# Reading a nanobody's interface with EthD, replacement by replacement

The surface this nanobody covers on the ethyl tert-butyl ether degradation protein EthD is mostly helical, with a few strand residues alongside. It mixes acidic glutamates, basic arginines and nonpolar side chains. Every structure and every effect on binding described here comes from computation, not experiment.

Target sequence: MITRYALFEGKVKDGHTEAFRKAVIERILPKWKQFPHATDVRISFAESRDEGAPELSMILAINYPDLEAVEEALASPVRAEARAATEAVLAEFFEGRIHHHVMSASEFKL

Starting nanobody: QVQLVESGGGLVQPGGSLRLSCAASGFTFSWHGMTWVRQAPGKGPEWIATITSKGNPHYDDSTKGRFTISRDNAKNTLYLQMTSLKPEDTALYYCAKLDLAGQDYKTGDFKYRGPGTQVTVSS

Predicted complex (target, then binder):
């Protein structure tokens, strides 16, 4: 299993946390759910962090069966659509940058 | 060390055709998706087409039906066949290795790309 992470390093503008989270769910998530071959989408919003840890306001995780599925997803028109929706929301609410990591993942139920 | 070298650009009249080549070395070509991008003077980079490691092509709508991406894994070479060329297609064309951790063309983050080949479409 492959997880492609987007790490949103930076700050939500003061007083806008609830509006930002709502905008992500209502305006961006519909596009993130459309990536070809994606099997799962997880959005994590910051609640707290350790002293000295990078400030990550949000983490997006999209799961795919393998690396070729990621290639197909990133070659689709959904990539541009998701990018546009993300840029619009970030321009309103967020100051920072996005980092991507593509990772091999295993999942275990307890 | 990844190297990508484009060729096949030049001056062509409107309605003409060109075939661009991208010679790849320094990595296992057949394991990676490949992308064509163009950049006109004073504009940001524009994605044209991507071909996956398994040979599945994907195109931007603006050039769909006129441009064909292909690859020859035995020759470590990526191609772009362009037909029905228009003055608006005038740009520097470069190939890039698909970066699955990469963002998009807006950041200009084509870590593994060539220097490009100029295509000029003019009467």

Each candidate is made from the template, meaning the best design so far, and compared with it. Numbering runs sequentially along each chain and follows no antibody scheme. CDR1, CDR2 and CDR3 are the nanobody's binding loops.

## 1. L98N

Q: Is L98N a help, a hindrance or neither for predicted binding?

A: A help, and the candidate becomes the template. The CDR3 leucine rests against target E71, whereas asparagine finds no lasting partner. A polar residue may sit more comfortably near that charge, but the contacts alone do not explain the gain.

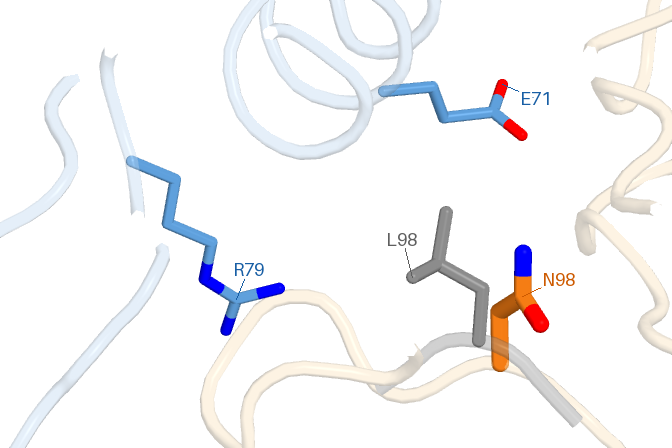
L98N near target E71 and R79, with the old side chain gray, the new one orange and target residues blue. Dashes in these pictures mark polar contacts in a single prediction; the text goes by what most predictions agree on, which may be fewer bonds.

## 2. H32P/T52P

Q: True or false: H32P/T52P and the template are predicted to bind about equally?

A: False; the candidate fares far worse. In the template, CDR1's H32 grazes target E71, while CDR2's T52 lies against it and hydrogen-bonds to target E68. The candidate cannot be placed reliably. Proline restricts the backbone and lacks an amide hydrogen, so either replacement could distort its loop.

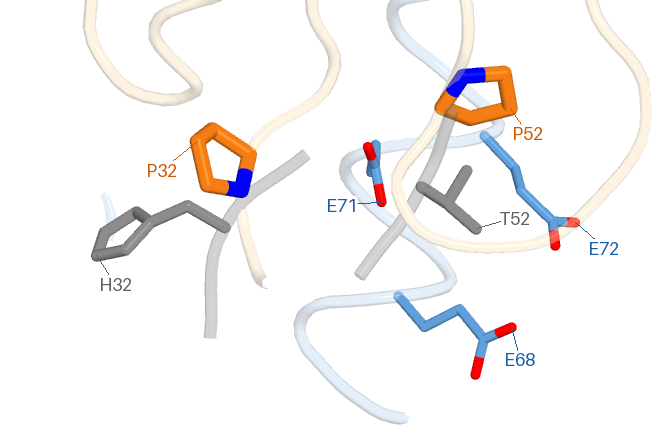
H32P/T52P beside target E68, E71 and E72.

## 3. S53H/A101N

Q: In which direction does S53H/A101N push predicted binding?

A: Nowhere much, so the template stays. In CDR2, histidine keeps serine's hydrogen bonds to target E71 and adds packing against L67, E68 and E71. In CDR3, N101 still touches target H100 and gains backbone hydrogen bonds to target R4 and R79, while binder G102 loses its bond to R79. Extra contacts need not make a better design.

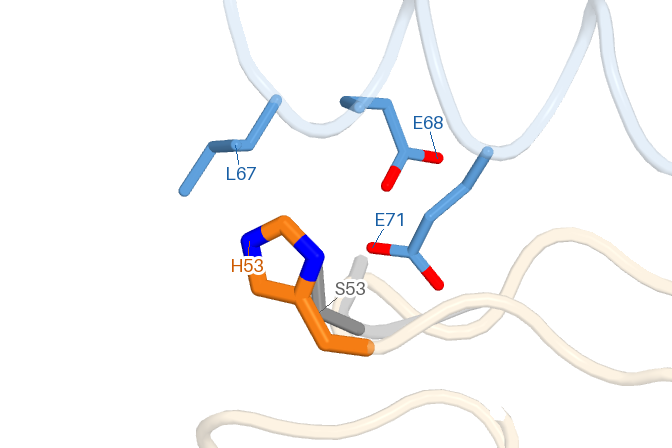
S53H beside target L67, E68 and E71.

## 4. Q103D/K106A

Q: What is the verdict on Q103D/K106A: help, hindrance or neither?

A: A predicted help, and both CDR3 replacements carry forward. Position 103 keeps its backbone hydrogen bond to target R79, and A106 brushes target R83 where lysine has no stable contact. Adding an acid and removing a base plausibly suits these arginines, though neither replacement can be credited alone.

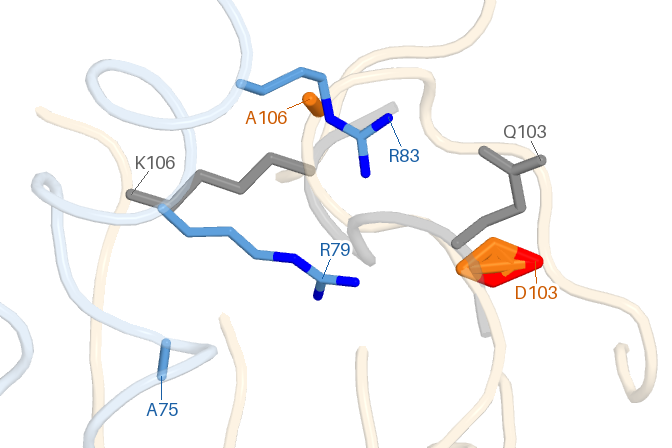
Q103D/K106A near target A75, R79 and R83.

## 5. H58Y

Q: H58Y leaves modelled binding about the same. True or false?

A: False; it weakens. Tyrosine at this CDR2 position still leans on target A75 but loses histidine's hydrogen bond to target E72. Binder N56 also loses its bond to target E68, and a new salt bridge from binder K54 to E68 apparently fails to compensate.

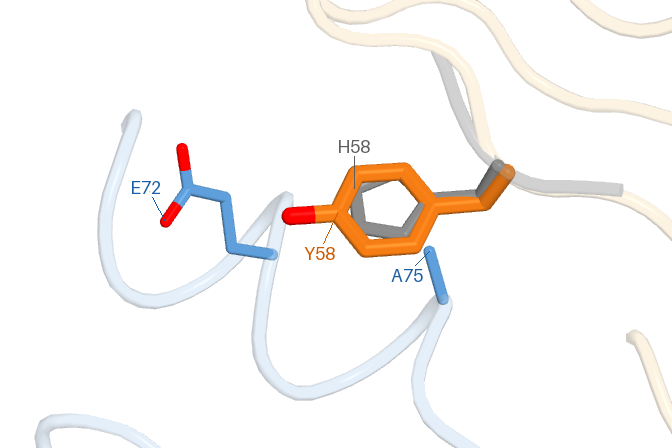
H58Y beside target E72 and A75.

## 6. S53K/L100Q

Q: Which way does S53K/L100Q move computed binding?

A: Downward. CDR3's L100 nestles against target V70, E71 and L74 and makes a backbone hydrogen bond to target R4. Polar glutamine holds none of these contacts. Lysine at 53 gives up serine's side-chain bond to E71, and CDR3 loses links to target R79 and R83, so the cost may be shared.

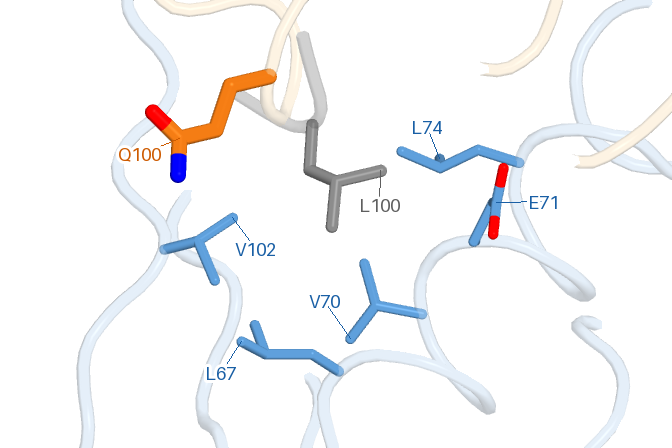
L100Q among target L67, V70, E71, L74 and V102.

## 7. K54N/A101Y

Q: Does K54N/A101Y help predicted binding, hinder it or do neither?

A: It hinders greatly. The template's K54, in CDR2, lies against target E68, and its A101 against target H100. The candidate has no dependable bound arrangement. Losing a positive charge near glutamate or crowding alanine's space with a ring could each be responsible.

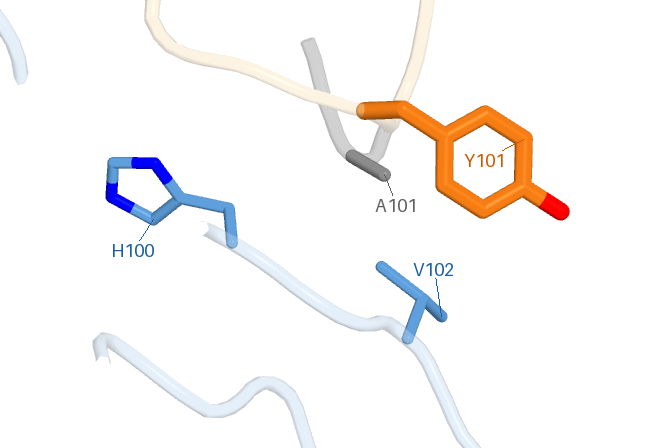
A101Y near target H100 and V102.

## 8. L100Y/D103P

Q: True or false: L100Y/D103P roughly matches the template in predicted binding?

A: False; it falls far short. The template's L100 touches the target helix, and its D103 makes a backbone bond to target R79. With no trustworthy placement for the candidate, the cause is uncertain, but a larger ring and a rigid proline may together misshape CDR3.

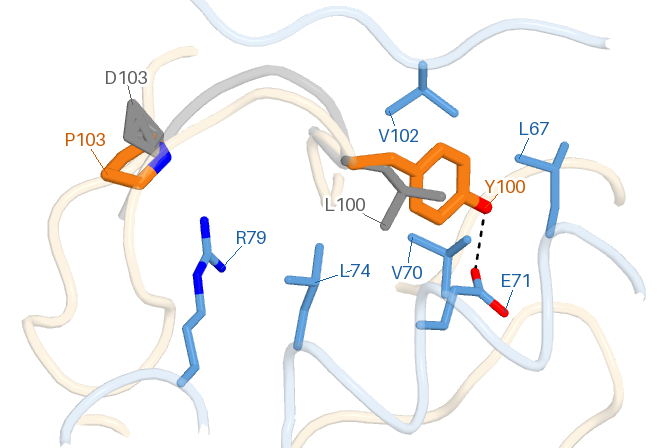
L100Y/D103P with target V70, E71, L74 and R79.

## 9. A101T/D103E

Q: Where does A101T/D103E take expected binding?

A: Downward. Binder T101 keeps its contact with target H100 and adds backbone bonds to it and to target R4. Binder E103, however, loses the backbone bond to target R79 and only skims the surface. Aspartate and glutamate share a charge, so side-chain length or threonine's branching may be the problem.

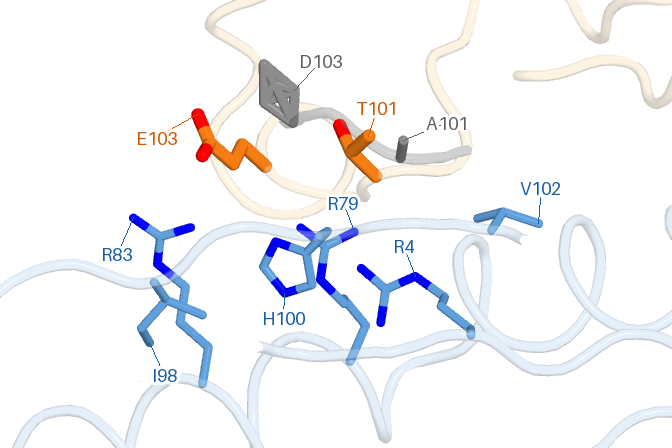
A101T/D103E near target R4, R79, R83 and H100.

## 10. L100Y/D103Y

Q: Help, hindrance or neither: what is the prediction for L100Y/D103Y?

A: A hindrance. Binder Y100 keeps leucine's contacts and also reaches target L67 and V102, while Y103 trades the bond to target R79 for packing against R83. The nanobody shifts, gaining other bonds to R79 but losing contacts that include its D104 salt bridge to R83. The rings seem to fit only at their neighbours' expense.

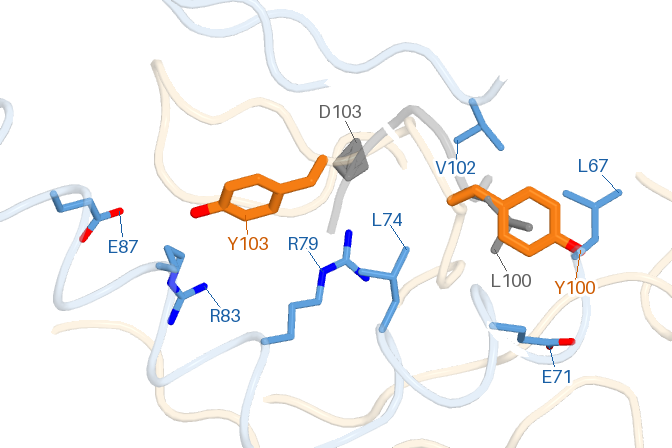
L100Y/D103Y with target L67, L74, R79, R83 and V102.

## 11. T52Q/S53D

Q: The claim is that T52Q/S53D binds about as well as the template. True or false?

A: False; predicted binding is far worse. Binder T52 and S53 both engage target E71, through packing and hydrogen bonds respectively. The candidate settles into no convincing position. Aspartate could repel E71, and glutamine may be too long for threonine's place.

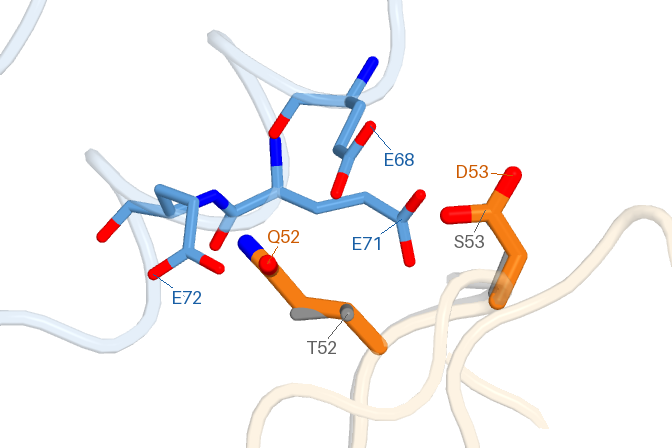
T52Q/S53D laid onto the template's pose, near target E68, E71 and E72.

## 12. K54H/L100F

Q: In which direction does K54H/L100F send modelled binding?

A: Sharply downward. Binder H54 still touches target E68, though histidine is usually uncharged. Binder F100 keeps target R4, V70 and E71 but loses L74, and hydrogen bonds from binder N56 and D103 disappear. A flat ring may fit this patch less well than leucine, although its effect is not isolated.

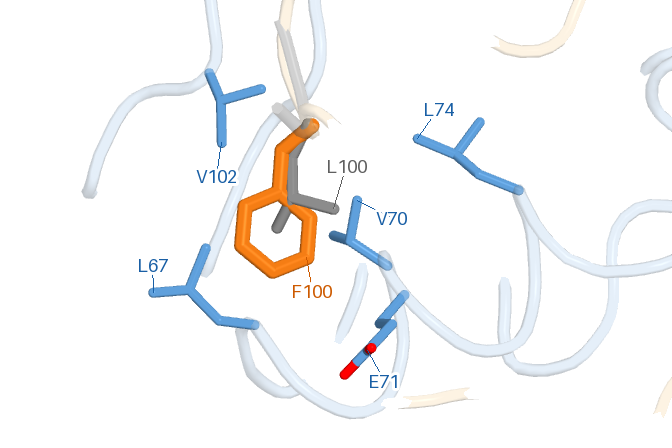
L100F among target L67, V70, E71, L74 and V102.

## 13. S53T/H58Y

Q: Is S53T/H58Y expected to help binding, hinder it or neither?

A: To hinder it. Binder T53 retains the backbone bond to target E71, but its side chain bonds to target E68 instead. Binder Y58 keeps histidine's links to target E72 and A75 and adds packing against E72. Since H58Y also loses alone, threonine cannot simply be blamed.

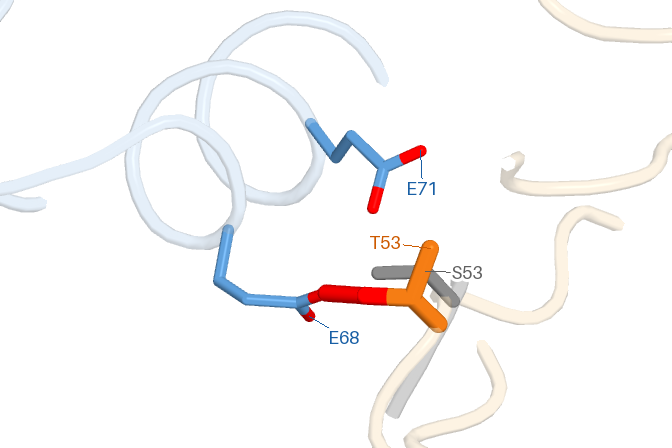
S53T beside target E68 and E71.

## 14. H58Y/N98L

Q: True or false: H58Y/N98L and the template bind about equally in the model?

A: False; the candidate is predicted to bind better and becomes the template. Binder Y58 keeps the hydrogen bond to target E72 and spreads across E72, A75, S76 and P77. The restored L98 lightly touches the target where asparagine has no lasting contact, and framework W47 meets P77, although some polar contacts elsewhere are lost.

H58Y alone loses on the same template, so leucine makes the difference here. Yet candidate 1 favors asparagine in a design with H58, which suggests that these positions depend on their surroundings.

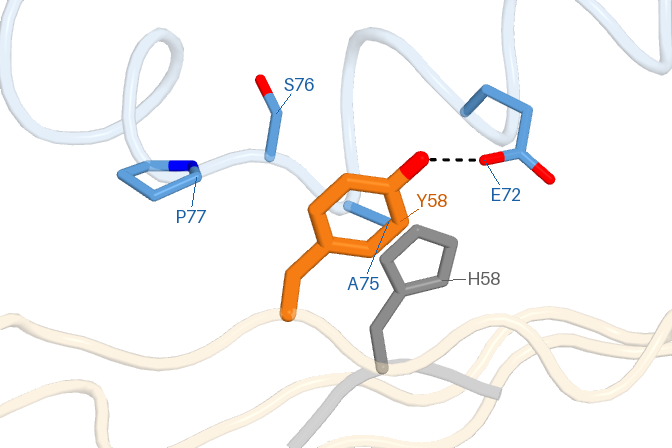
H58Y with target E72, A75, S76 and P77.

## 15. S53D/N56G

Q: Which way does S53D/N56G push predicted binding?

A: Steeply downward. Binder D53 keeps the backbone bond to target E71 but replaces serine's side-chain bond with a nearby like charge. Glycine at CDR2 position 56 removes asparagine's hydrogen bond and packing with target E72. Both changes plausibly loosen the hold on this acidic helix.

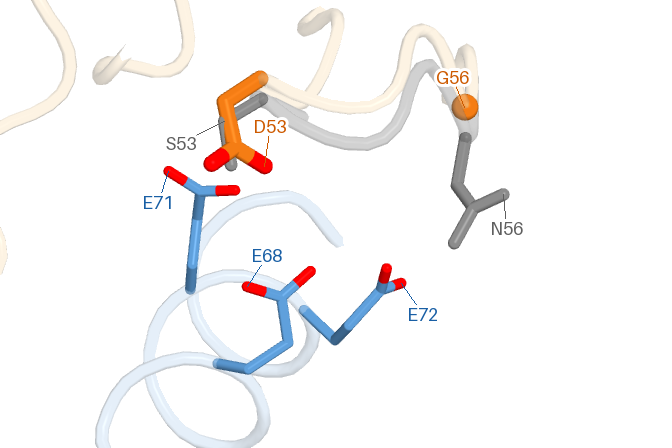
S53D/N56G near target E68, E71 and E72.

## 16. Y58L/D103W

Q: What is the computed verdict on Y58L/D103W: help, hindrance or neither?

A: A large hindrance. Binder L58 retains only packing against target E72, giving up tyrosine's hydrogen bond and broad reach. Binder D103, which in this template forms a salt bridge with target R83, becomes a tryptophan that merely grazes target I98. Either loss could matter.

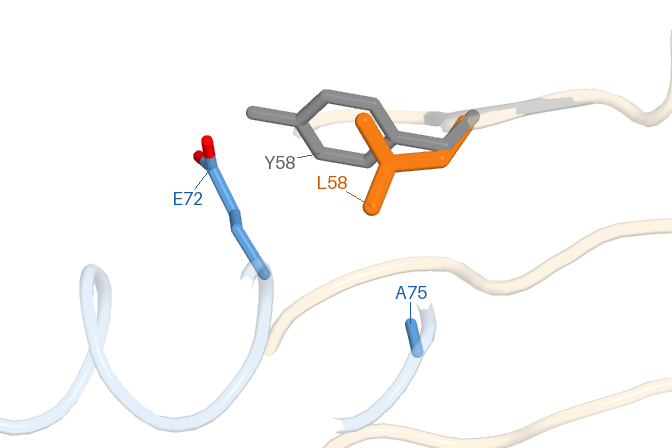
Y58L near target E72 and A75, with the old binder laid onto the new pose.

## 17. W31D/T107G

Q: W31D/T107G leaves predicted binding about level. True or false?

A: False; it improves, and both replacements carry forward. In CDR3, T107 only brushes target R83, whereas G107 makes a backbone hydrogen bond to target E87, perhaps thanks to glycine's flexibility. CDR1 position 31 has no persistent target contact in either form, but an indirect contribution remains possible.

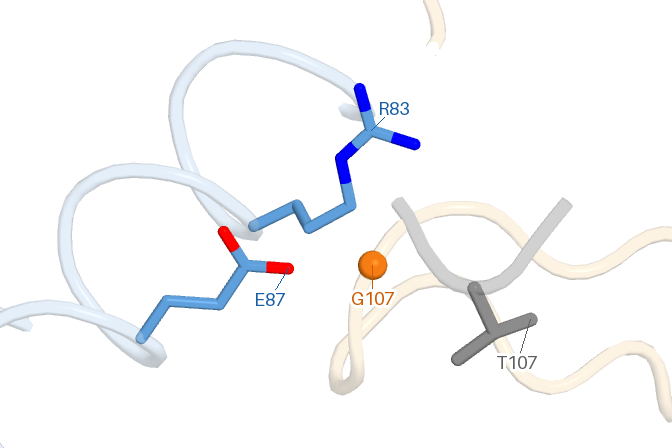
T107G near target R83 and E87.

## 18. L98I

Q: In which direction does L98I move expected binding?

A: Downward, so leucine stays. It lightly touches target E71, L74 and R79, while isoleucine reaches only R79, and binder Y58 loses target P77. Branching nearer the backbone may alter how the loops sit, again suggesting a link between binder positions 58 and 98.

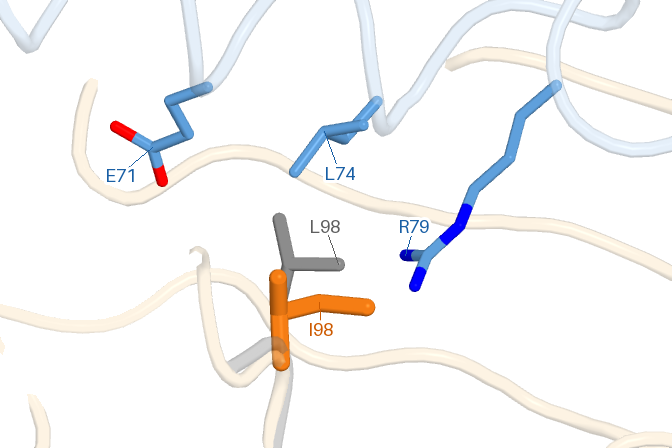
L98I near target E71, L74 and R79.

## What EthD wants from a binder

The best design is candidate 17, which differs from the start by W31D/H58Y/Q103D/K106A/T107G. Its predicted binding is far better than the start's, and its interface is modelled with moderate confidence.

Final sequence: QVQLVESGGGLVQPGGSLRLSCAASGFTFSDHGMTWVRQAPGKGPEWIATITSKGNPYYDDSTKGRFTISRDNAKNTLYLQMTSLKPEDTALYYCAKLDLAGDDYAGGDFKYRGPGTQVTVSS

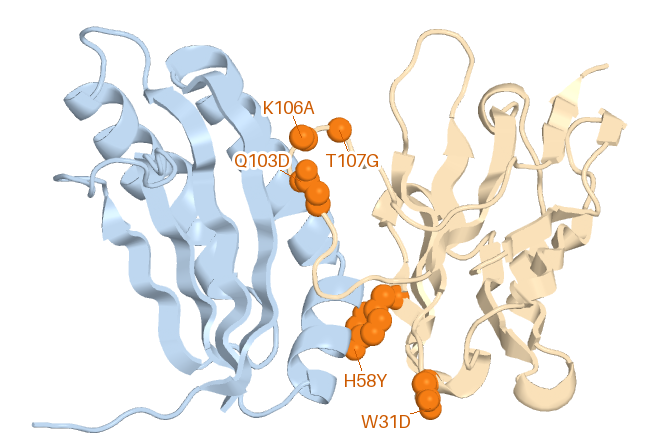
The final complex, with the target pale blue, the binder pale orange and side chains that differ from the start as orange spheres.

Along the target's acidic helix, the predictions favor a CDR2 rich in hydrogen-bonding side chains: T52 and S53 at target E71, N56 at E72, and positive K54 beside E68. Tyrosine at binder position 58 extends the contact to target P77, but is favored only alongside binder L98.

In CDR3, they favor leucine at 100 against target V70 and L74, with backbone bonds from binder L100 and G102 to target R4. Near target R79 and R83 they prefer an acidic loop, with D103 and D104 followed by small residues at 106 and 107.

The predictions argue against aspartate at binder position 53, glutamine or aromatic rings at 100, bulky residues at 103, and the loop prolines tried here. Each of these warnings comes from paired replacements, so it marks a pattern rather than the isolated cost of one residue.